# A nanobody against a Deinococcus DUF2470 protein

The target is a DUF2470 domain-containing protein from an unclassified Deinococcus, possibly just one domain of it. The site spans helix ends, a strand and adjoining loops.

Target sequence: MTTLPHLSAEEAAAIIDHVNEDHPAELLLLARAFTPAPTPDAAAVTALYPDGLDLQVTHAAGQDTYRVPFTTTDVPPKGRLRATVAAARAQLNEQP

Starting binder, a 112-residue nanobody: EVQLVESGGGLVQAGGSLRLSCVASGITLSEFLSAWYRQPPGNERDWVATIFGDRTSYADSVKGRFTVSRDNAKNTLYLQMNSLEPEDTATYYCWDLDNRIWGQGTLVTVSS

Backbone model:
């Protein structure tokens, strides 16, 4: 496993702010597809890492935080998240 | 029938090691994503480690001490736990993406 590039604090904060503000539906897809949360109502990114993110998921009993790995790390950070959302969509469409 | 069964837990002295197993029966473990979580007594379930394709990721508290691995031929997920500390005391659960189920858990108790 090669060492992944570091994310700057400024880059991470900008991505977090953008996705939480503009992409709440996509974050909910990540919660549904890639976390154990049984019936998520909402999700927000609370931390961003080179290889994934922490997702705070809201449900009827409260909130829990889960690690979601990126499906690829071979692209810049915005592409990693986009690829992971696409994979979440595909995973959920294949559910019976 | 369809289940994940964790095993390998027990009582161990601080500094010791344990190897946990999670055997899937009636289903095939995901080749994409499987994870270990743990629930300390009286606390919420916390993420421990994920195996994701050929990559692994670890919670900061266990990094360098725990190793997750998978043996697809045996349909088994493993967690090797070294240099155990009392704070590692918890019930350990495996979770598998494709099947979206938890095992029943295996208790690890680390005494000082």
């Amino acid at each position: 496993m090669t060492t992944l590039p570091h994310l700057s604090a400024e880059e991470a904060a900008a991505i977090i702010d953008h996705v939480n503000e503009d992409h709440p539906a996509e974050l909910l897809l990540l919660a549904r597809a890639f976390t154990p949360a049984p019936t998520p109502d909402a999700a927000a990114v609370t931390a961003l890492y080179p290889d994934g993110l922490d997702l705070q998921v809201t449900h009827a009993a409260g909130q829990d935080t889960y690690r979601v790995p990126f499906t690829t790390t071979d692209v810049p950070p915005k592409g990693r998240l986009r690829a992971t959302v696409a994979a979440a969509r595909a995973q959920l469409n294949e559910q019976p | 029938e369809v289940q994940l069964v964790e095993s390998g837990g027990g009582l161990v002295q601080a500094g010791g090691s344990l190897r946990l197993s999670c055997v899937a029966s009636g289903i095939t473990l995901s080749e994409f994503l499987s994870a270990w979580y743990r629930q300390p007594p009286g606390n919420e379930r916390d993420w421990v480690a994920t195996i994701f394709g050929d990559r692994t990721s670890y919670a900061d508290s266990v990094k360098g001490r725990f190793t997750v691995s998978r043996d697809n031929a045996k349909n088994t997920l493993y967690l090797q736990m070294n240099s155990l500390e009392p704070e590692d005391t918890a019930t350990y659960y495996c979770w598998d993406l494709d099947n979206r189920i938890w095992g029943q858990g295996t208790l690890v108790t680390v005494s000082s």

All structures and outcomes here are computed, and no experiment backs them. Numbering runs sequentially along each chain, without an antibody scheme. Replacements are always in the binder, and each candidate is made from and compared with the working design, the best so far.

## The CDR loops and the target backbone

How would binding shift with Phe32 to Tyr and Phe52 to Met?

Result: It would probably not shift. Position 32 lets go of target Phe34, and Met52 keeps target Pro69 but loses Phe70 and Thr71. A new hydrogen bond from binder Arg100 to the target's Thr35 backbone may compensate. The starting binder remains the working design.

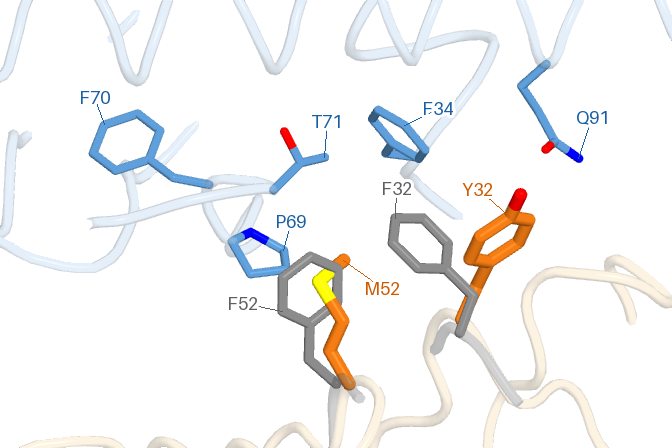
Phe32 to Tyr and Phe52 to Met near target Phe34 and Pro69, with old side chains gray, new ones orange and target residues blue. Throughout, dashed lines are the polar contacts of just the one model drawn; the discussion ignores those that don't recur across predictions.

Are Arg55 to Phe and Leu97 to Phe bad news for binding?

Result: Yes, the prediction worsens, with no reliable pose. Arg55 hydrogen-bonds to the target's Phe70 backbone, which a phenyl ring cannot do. Leu97 lies against target Phe34, so either replacement could be responsible.

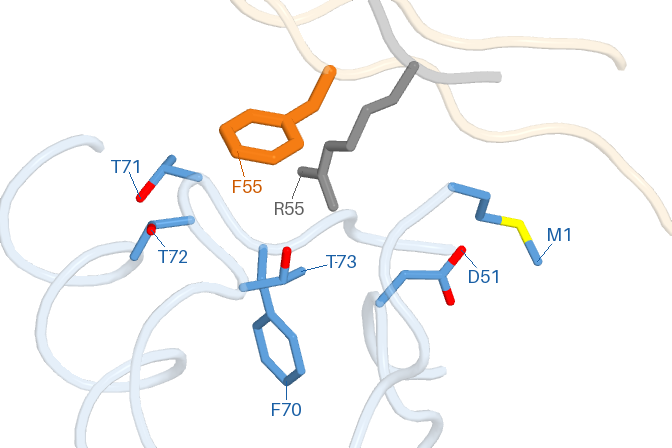
Arg55 to Phe near target Phe70 and Thr71.

Do Phe52 to Val and Arg55 to Thr do anything to binding?

Result: Yes, they are predicted to weaken it, leaving the pose uncertain. Both shorten CDR2 side chains, which may no longer reach the target's Pro69, Phe70 and Thr71.

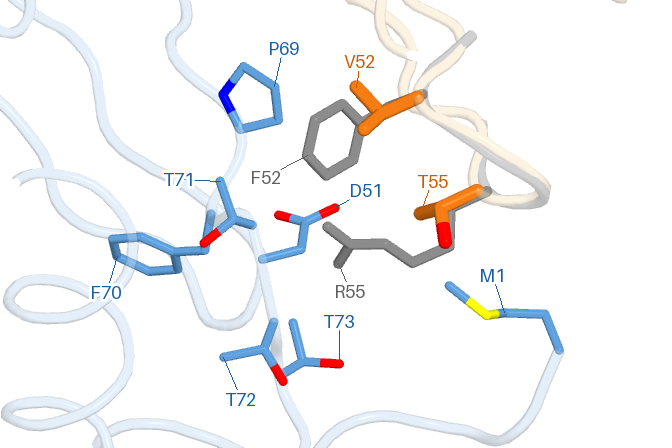
Phe52 to Val and Arg55 to Thr, overlaid on the earlier pose near target Pro69 and Thr71.

With Ser57 to Tyr, does the binder become less sticky?

Result: No, it is modelled as about equally sticky and is not kept. Serine grazes the target, whereas tyrosine rests on its Asp51 and Pro69 and hydrogen-bonds to its Phe70 backbone. Binder Arg55 loses its own bond there, perhaps cancelling the gain.

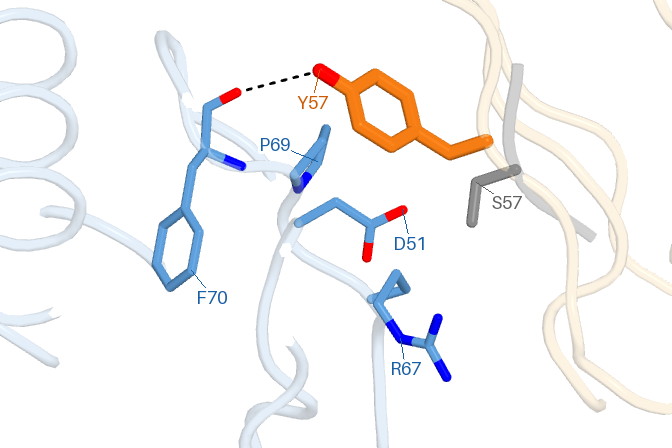
Ser57 to Tyr near target Asp51, Pro69 and Phe70.

What would you expect from Phe52 to His and Arg100 to Tyr?

Result: Probably weaker binding, and no dependable pose emerges. Histidine makes a packing position more polar, while tyrosine is unlikely to reproduce the hydrogen bonds from Arg100, in CDR3, to the backbone of target Arg32 and Ala33.

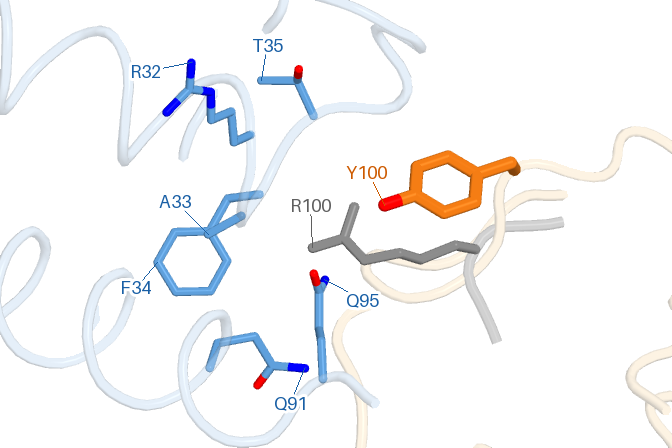
Arg100 to Tyr, overlaid on the earlier pose near target Arg32 and Ala33.

True or false: Arg55 to Tyr with Leu97 to Phe strengthens binding.

Result: False; predicted binding weakens and the pose is unresolved. Unlike phenylalanine, tyrosine can donate a hydrogen bond, but that does not rescue the pairing with Phe97.

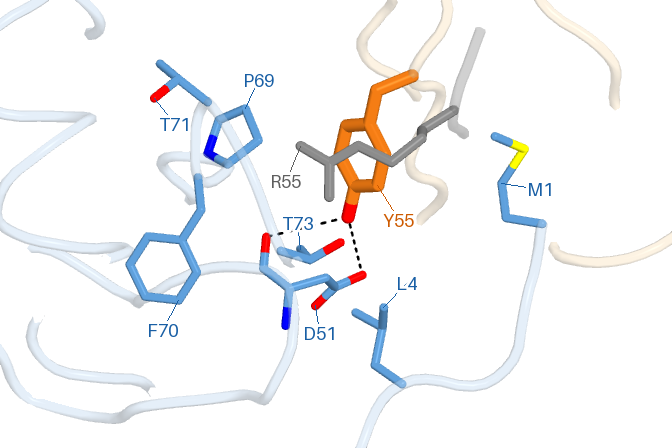
Arg55 to Tyr near target Phe70 and Thr71.

How would binding shift with Leu33 to Ile, Arg55 to Ile, Asp98 to Tyr and Arg100 to Gly?

Result: It would likely weaken, with no convincing placement. Both backbone-bonding arginines disappear, a plausible cause, though the side chain touching target Pro69 from position 33 also changes shape.

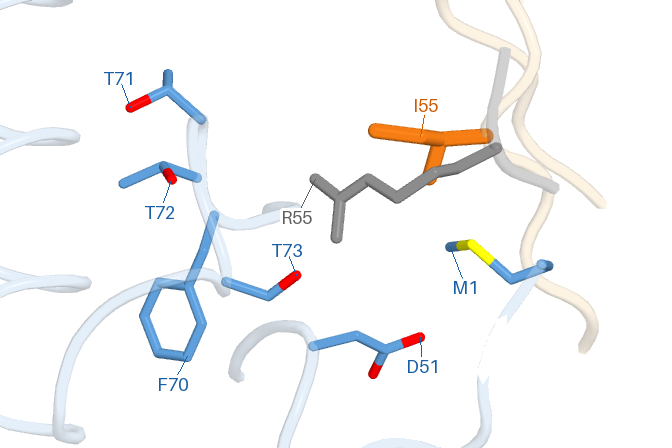
Arg55 to Ile, overlaid on the earlier pose near target Phe70 and Thr71.

Are Phe52 to Tyr and Arg100 to Met bad news?

Result: Yes, computed binding is poorer and the pose doubtful. Tyrosine keeps the ring that meets target Pro69, while methionine lacks arginine's hydrogen-bond donors. That suggests position 100 without proving it.

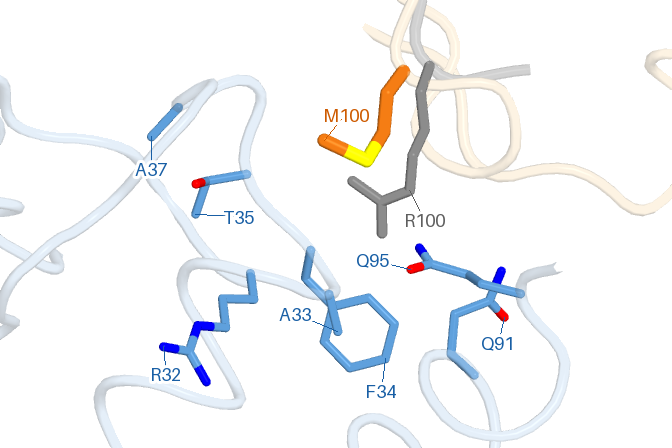
Arg100 to Met, overlaid on the earlier pose near target Arg32 and Ala33.

## The rim of the interface

Do Gly53 to Asn and Asp98 to Lys do anything to binding?

Result: Yes, they are predicted to strengthen it, and this becomes the working design. Asp98 only brushes target Gln91, and neither new residue holds a steady contact. Binder Arg100 gains a bond to the target's Thr35 backbone, but so it does in the first candidate, so contacts explain little.

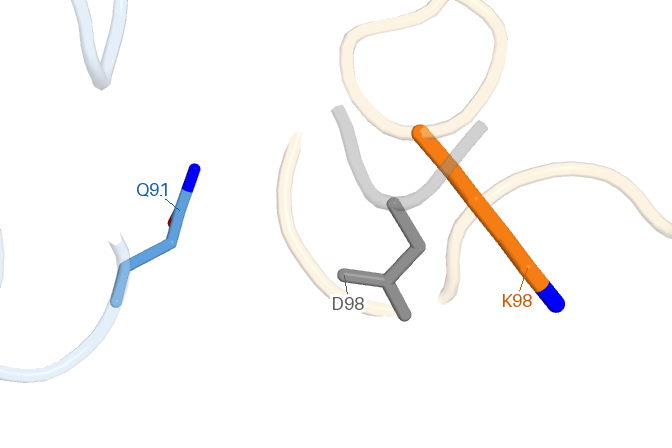
Asp98 to Lys near target Gln91.

## CDR2 and the surface around target Pro69

With Phe52 to Met alone, does the binder become less sticky?

Result: Yes, it is modelled as less sticky. Phenylalanine covers target Pro69 and Thr71, but methionine retains only Thr71. Losing the ring's contact with proline may be the cost.

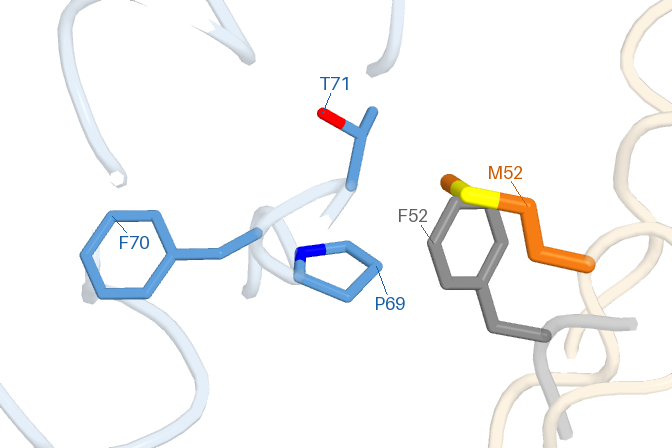
Phe52 to Met near target Pro69 and Thr71.

What would you expect from Phe52 to Met together with Ser57 to Tyr?

Result: Probably stronger binding, and both enter the working design. Met52 now touches target Pro69 and Thr71, while Tyr57 lies against target Asp51 and Pro69 and bonds to the Phe70 backbone. Tyr57 is the only difference from the previous candidate, so its ring may supply packing that methionine alone lacks.

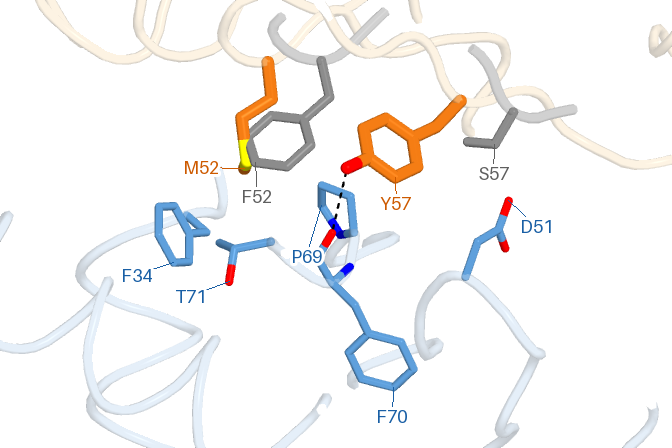
Phe52 to Met and Ser57 to Tyr near target Asp51, Pro69 and Phe70.

True or false: Leu33 to Val, Thr50 to Ile, Met52 to Val and Tyr58 to Glu strengthen binding.

Result: False; predicted binding gets far weaker, without a credible pose. Shortening positions 33 and 52 may uncover target Pro69. Thr50 and Tyr58 only skim the target but cannot be excluded.

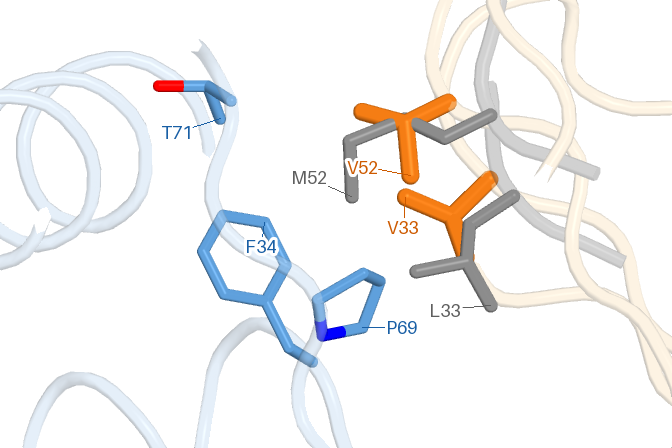
Leu33 to Val and Met52 to Val near target Phe34, Pro69 and Thr71.

## CDR3 and its neighbours

How would binding shift with Thr50 to Met, Tyr58 to Phe, Leu97 to Phe and Arg100 to Gly?

Result: It would likely weaken sharply, and the pose is unsettled. Glycine cannot replace Arg100's bonds to the backbone of target Arg32 and Thr35, and Phe97 may crowd target Phe34. No single cause is isolated.

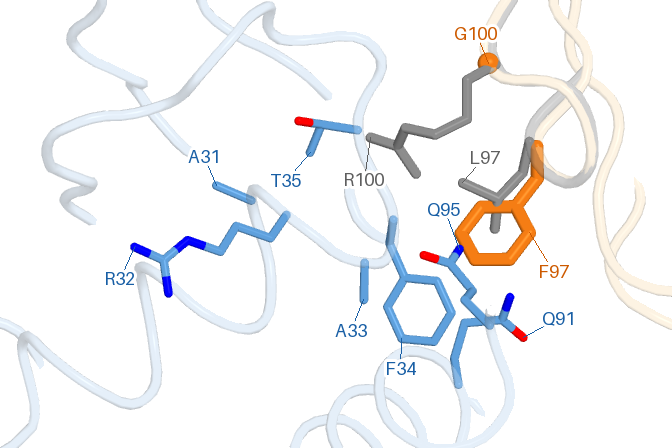
Leu97 to Phe and Arg100 to Gly, overlaid on the earlier pose near target Arg32, Phe34 and Thr35.

Is Trp95 to Ile bad news?

Result: No, the prediction improves greatly, and Ile95 joins the working design. Tryptophan spans target Phe34, Thr35 and Pro36, while isoleucine touches only Pro36. Binder Leu97 now reaches Thr35 and Pro36, and binder Tyr37 trades Pro36 for a hydrogen bond to the target's Arg67 backbone. The smaller side chain seems to let its neighbours settle.

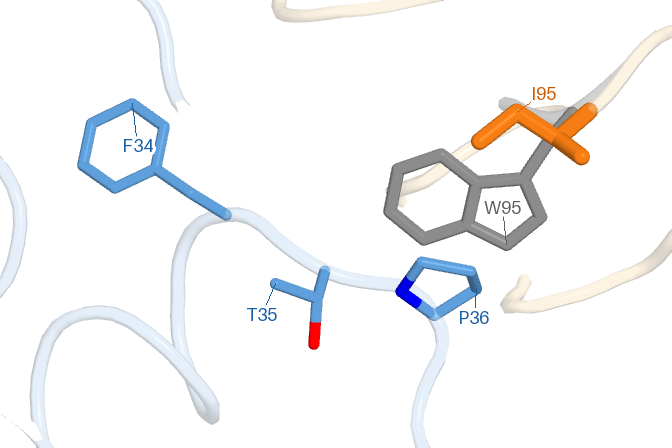
Trp95 to Ile near target Phe34, Thr35 and Pro36.

Do Glu31 to Asp, Ser34 to Leu, Leu97 to Pro and Asn99 to Tyr do anything to binding?

Result: Yes, they are expected to strengthen it, and all carry forward. Only Pro97 steadily touches the target, keeping its Phe34 and Thr35 but releasing Pro36. Binder Arg100 adds packing against target Arg32. Proline may stiffen CDR3, though the credit cannot be divided.

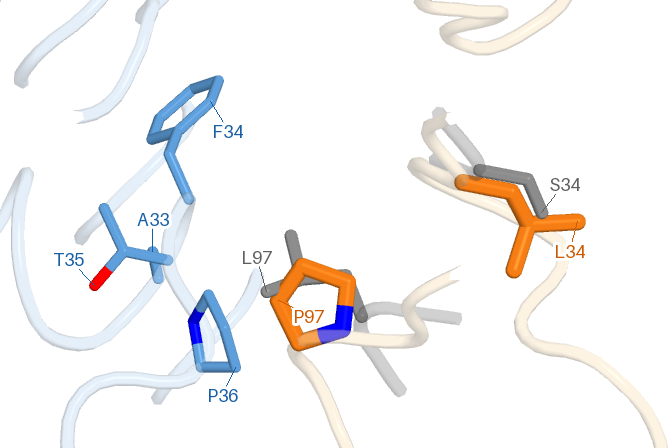
Ser34 to Leu and Leu97 to Pro near target Phe34, Thr35 and Pro36.

With Arg55 to Ile, Tyr57 to Thr, Ile95 to Trp and Pro97 to Leu, does the binder become less sticky?

Result: Yes, far less in the model, with no trustworthy pose. The side chains bonding to the target's Thr71 and Phe70 backbone are gone, and bulky Trp95 returns, so both loops may suffer.

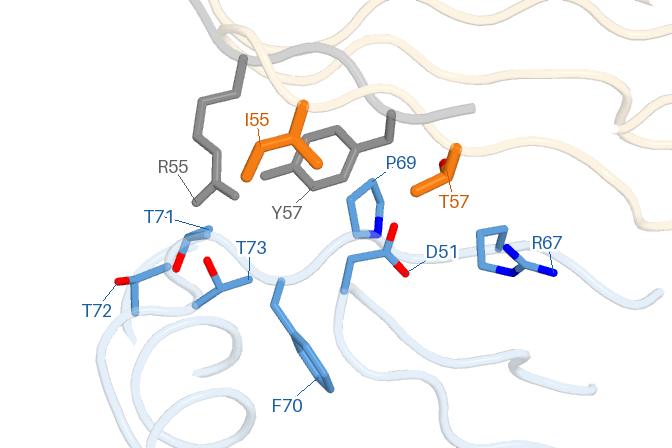
Arg55 to Ile and Tyr57 to Thr near target Pro69, Phe70 and Thr71.

What would you expect from Arg55 to Leu and Arg100 to Glu?

Result: Probably weaker binding. Leu55 merely grazes target Thr71, losing the backbone bond. Glu100 loses the bonds to target Arg32 and Thr35 and only skims the stretch from Pro36 to Thr39. Neither side chain can ordinarily donate to a backbone carbonyl, which may explain the decline.

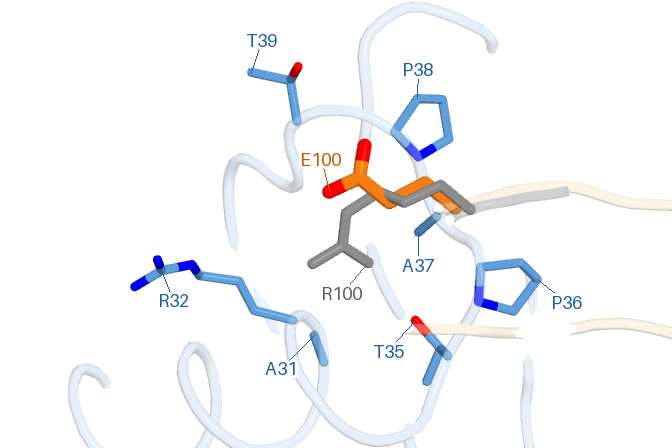
Arg100 to Glu near target Arg32, Thr35 and Pro36.

## What this target asks of a binder

The best design carries Asp31, Leu34, Met52, Asn53, Tyr57, Ile95, Pro97, Lys98 and Tyr99. Its predicted interface is confident and far better than the starting one.

Final sequence: EVQLVESGGGLVQAGGSLRLSCVASGITLSDFLLAWYRQPPGNERDWVATIMNDRTYYADSVKGRFTVSRDNAKNTLYLQMNSLEPEDTATYYCIDPKYRIWGQGTLVTVSS

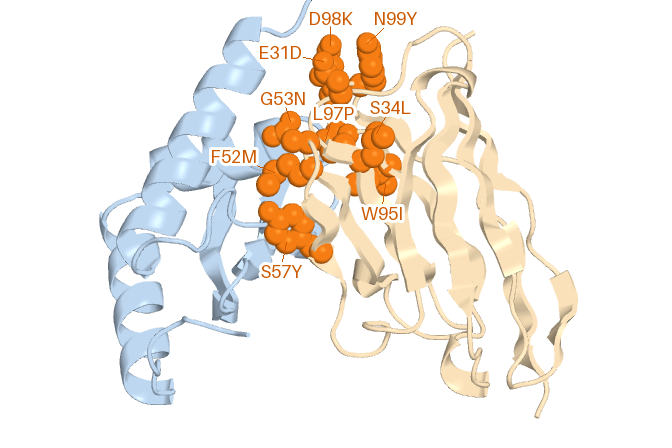
The final complex, with the target pale blue, the binder pale orange and changed side chains as orange spheres.

The predictions favor nonpolar cover for target Phe34 and Pro69, supplied by binder Phe32, Leu33 and Met52, with methionine paying off only alongside Tyr57, which both packs and hydrogen-bonds. Against the target's Phe34 to Pro36 they favor compact Ile95 and accommodate Pro97. In the framework, binder Tyr37, Trp47 and Trp102 meet target Tyr66 and Arg67, while Arg45 forms a salt bridge with target Asp64.

They also favor long hydrogen-bond donors, Arg55 and Arg100, reaching the target's backbone. Every candidate replacing either fares worse, although neither is changed alone. Tryptophan at 95 is the clearest thing to avoid; valine at 52 and phenylalanine at 97 are also suspect, but only on the evidence of combined replacements.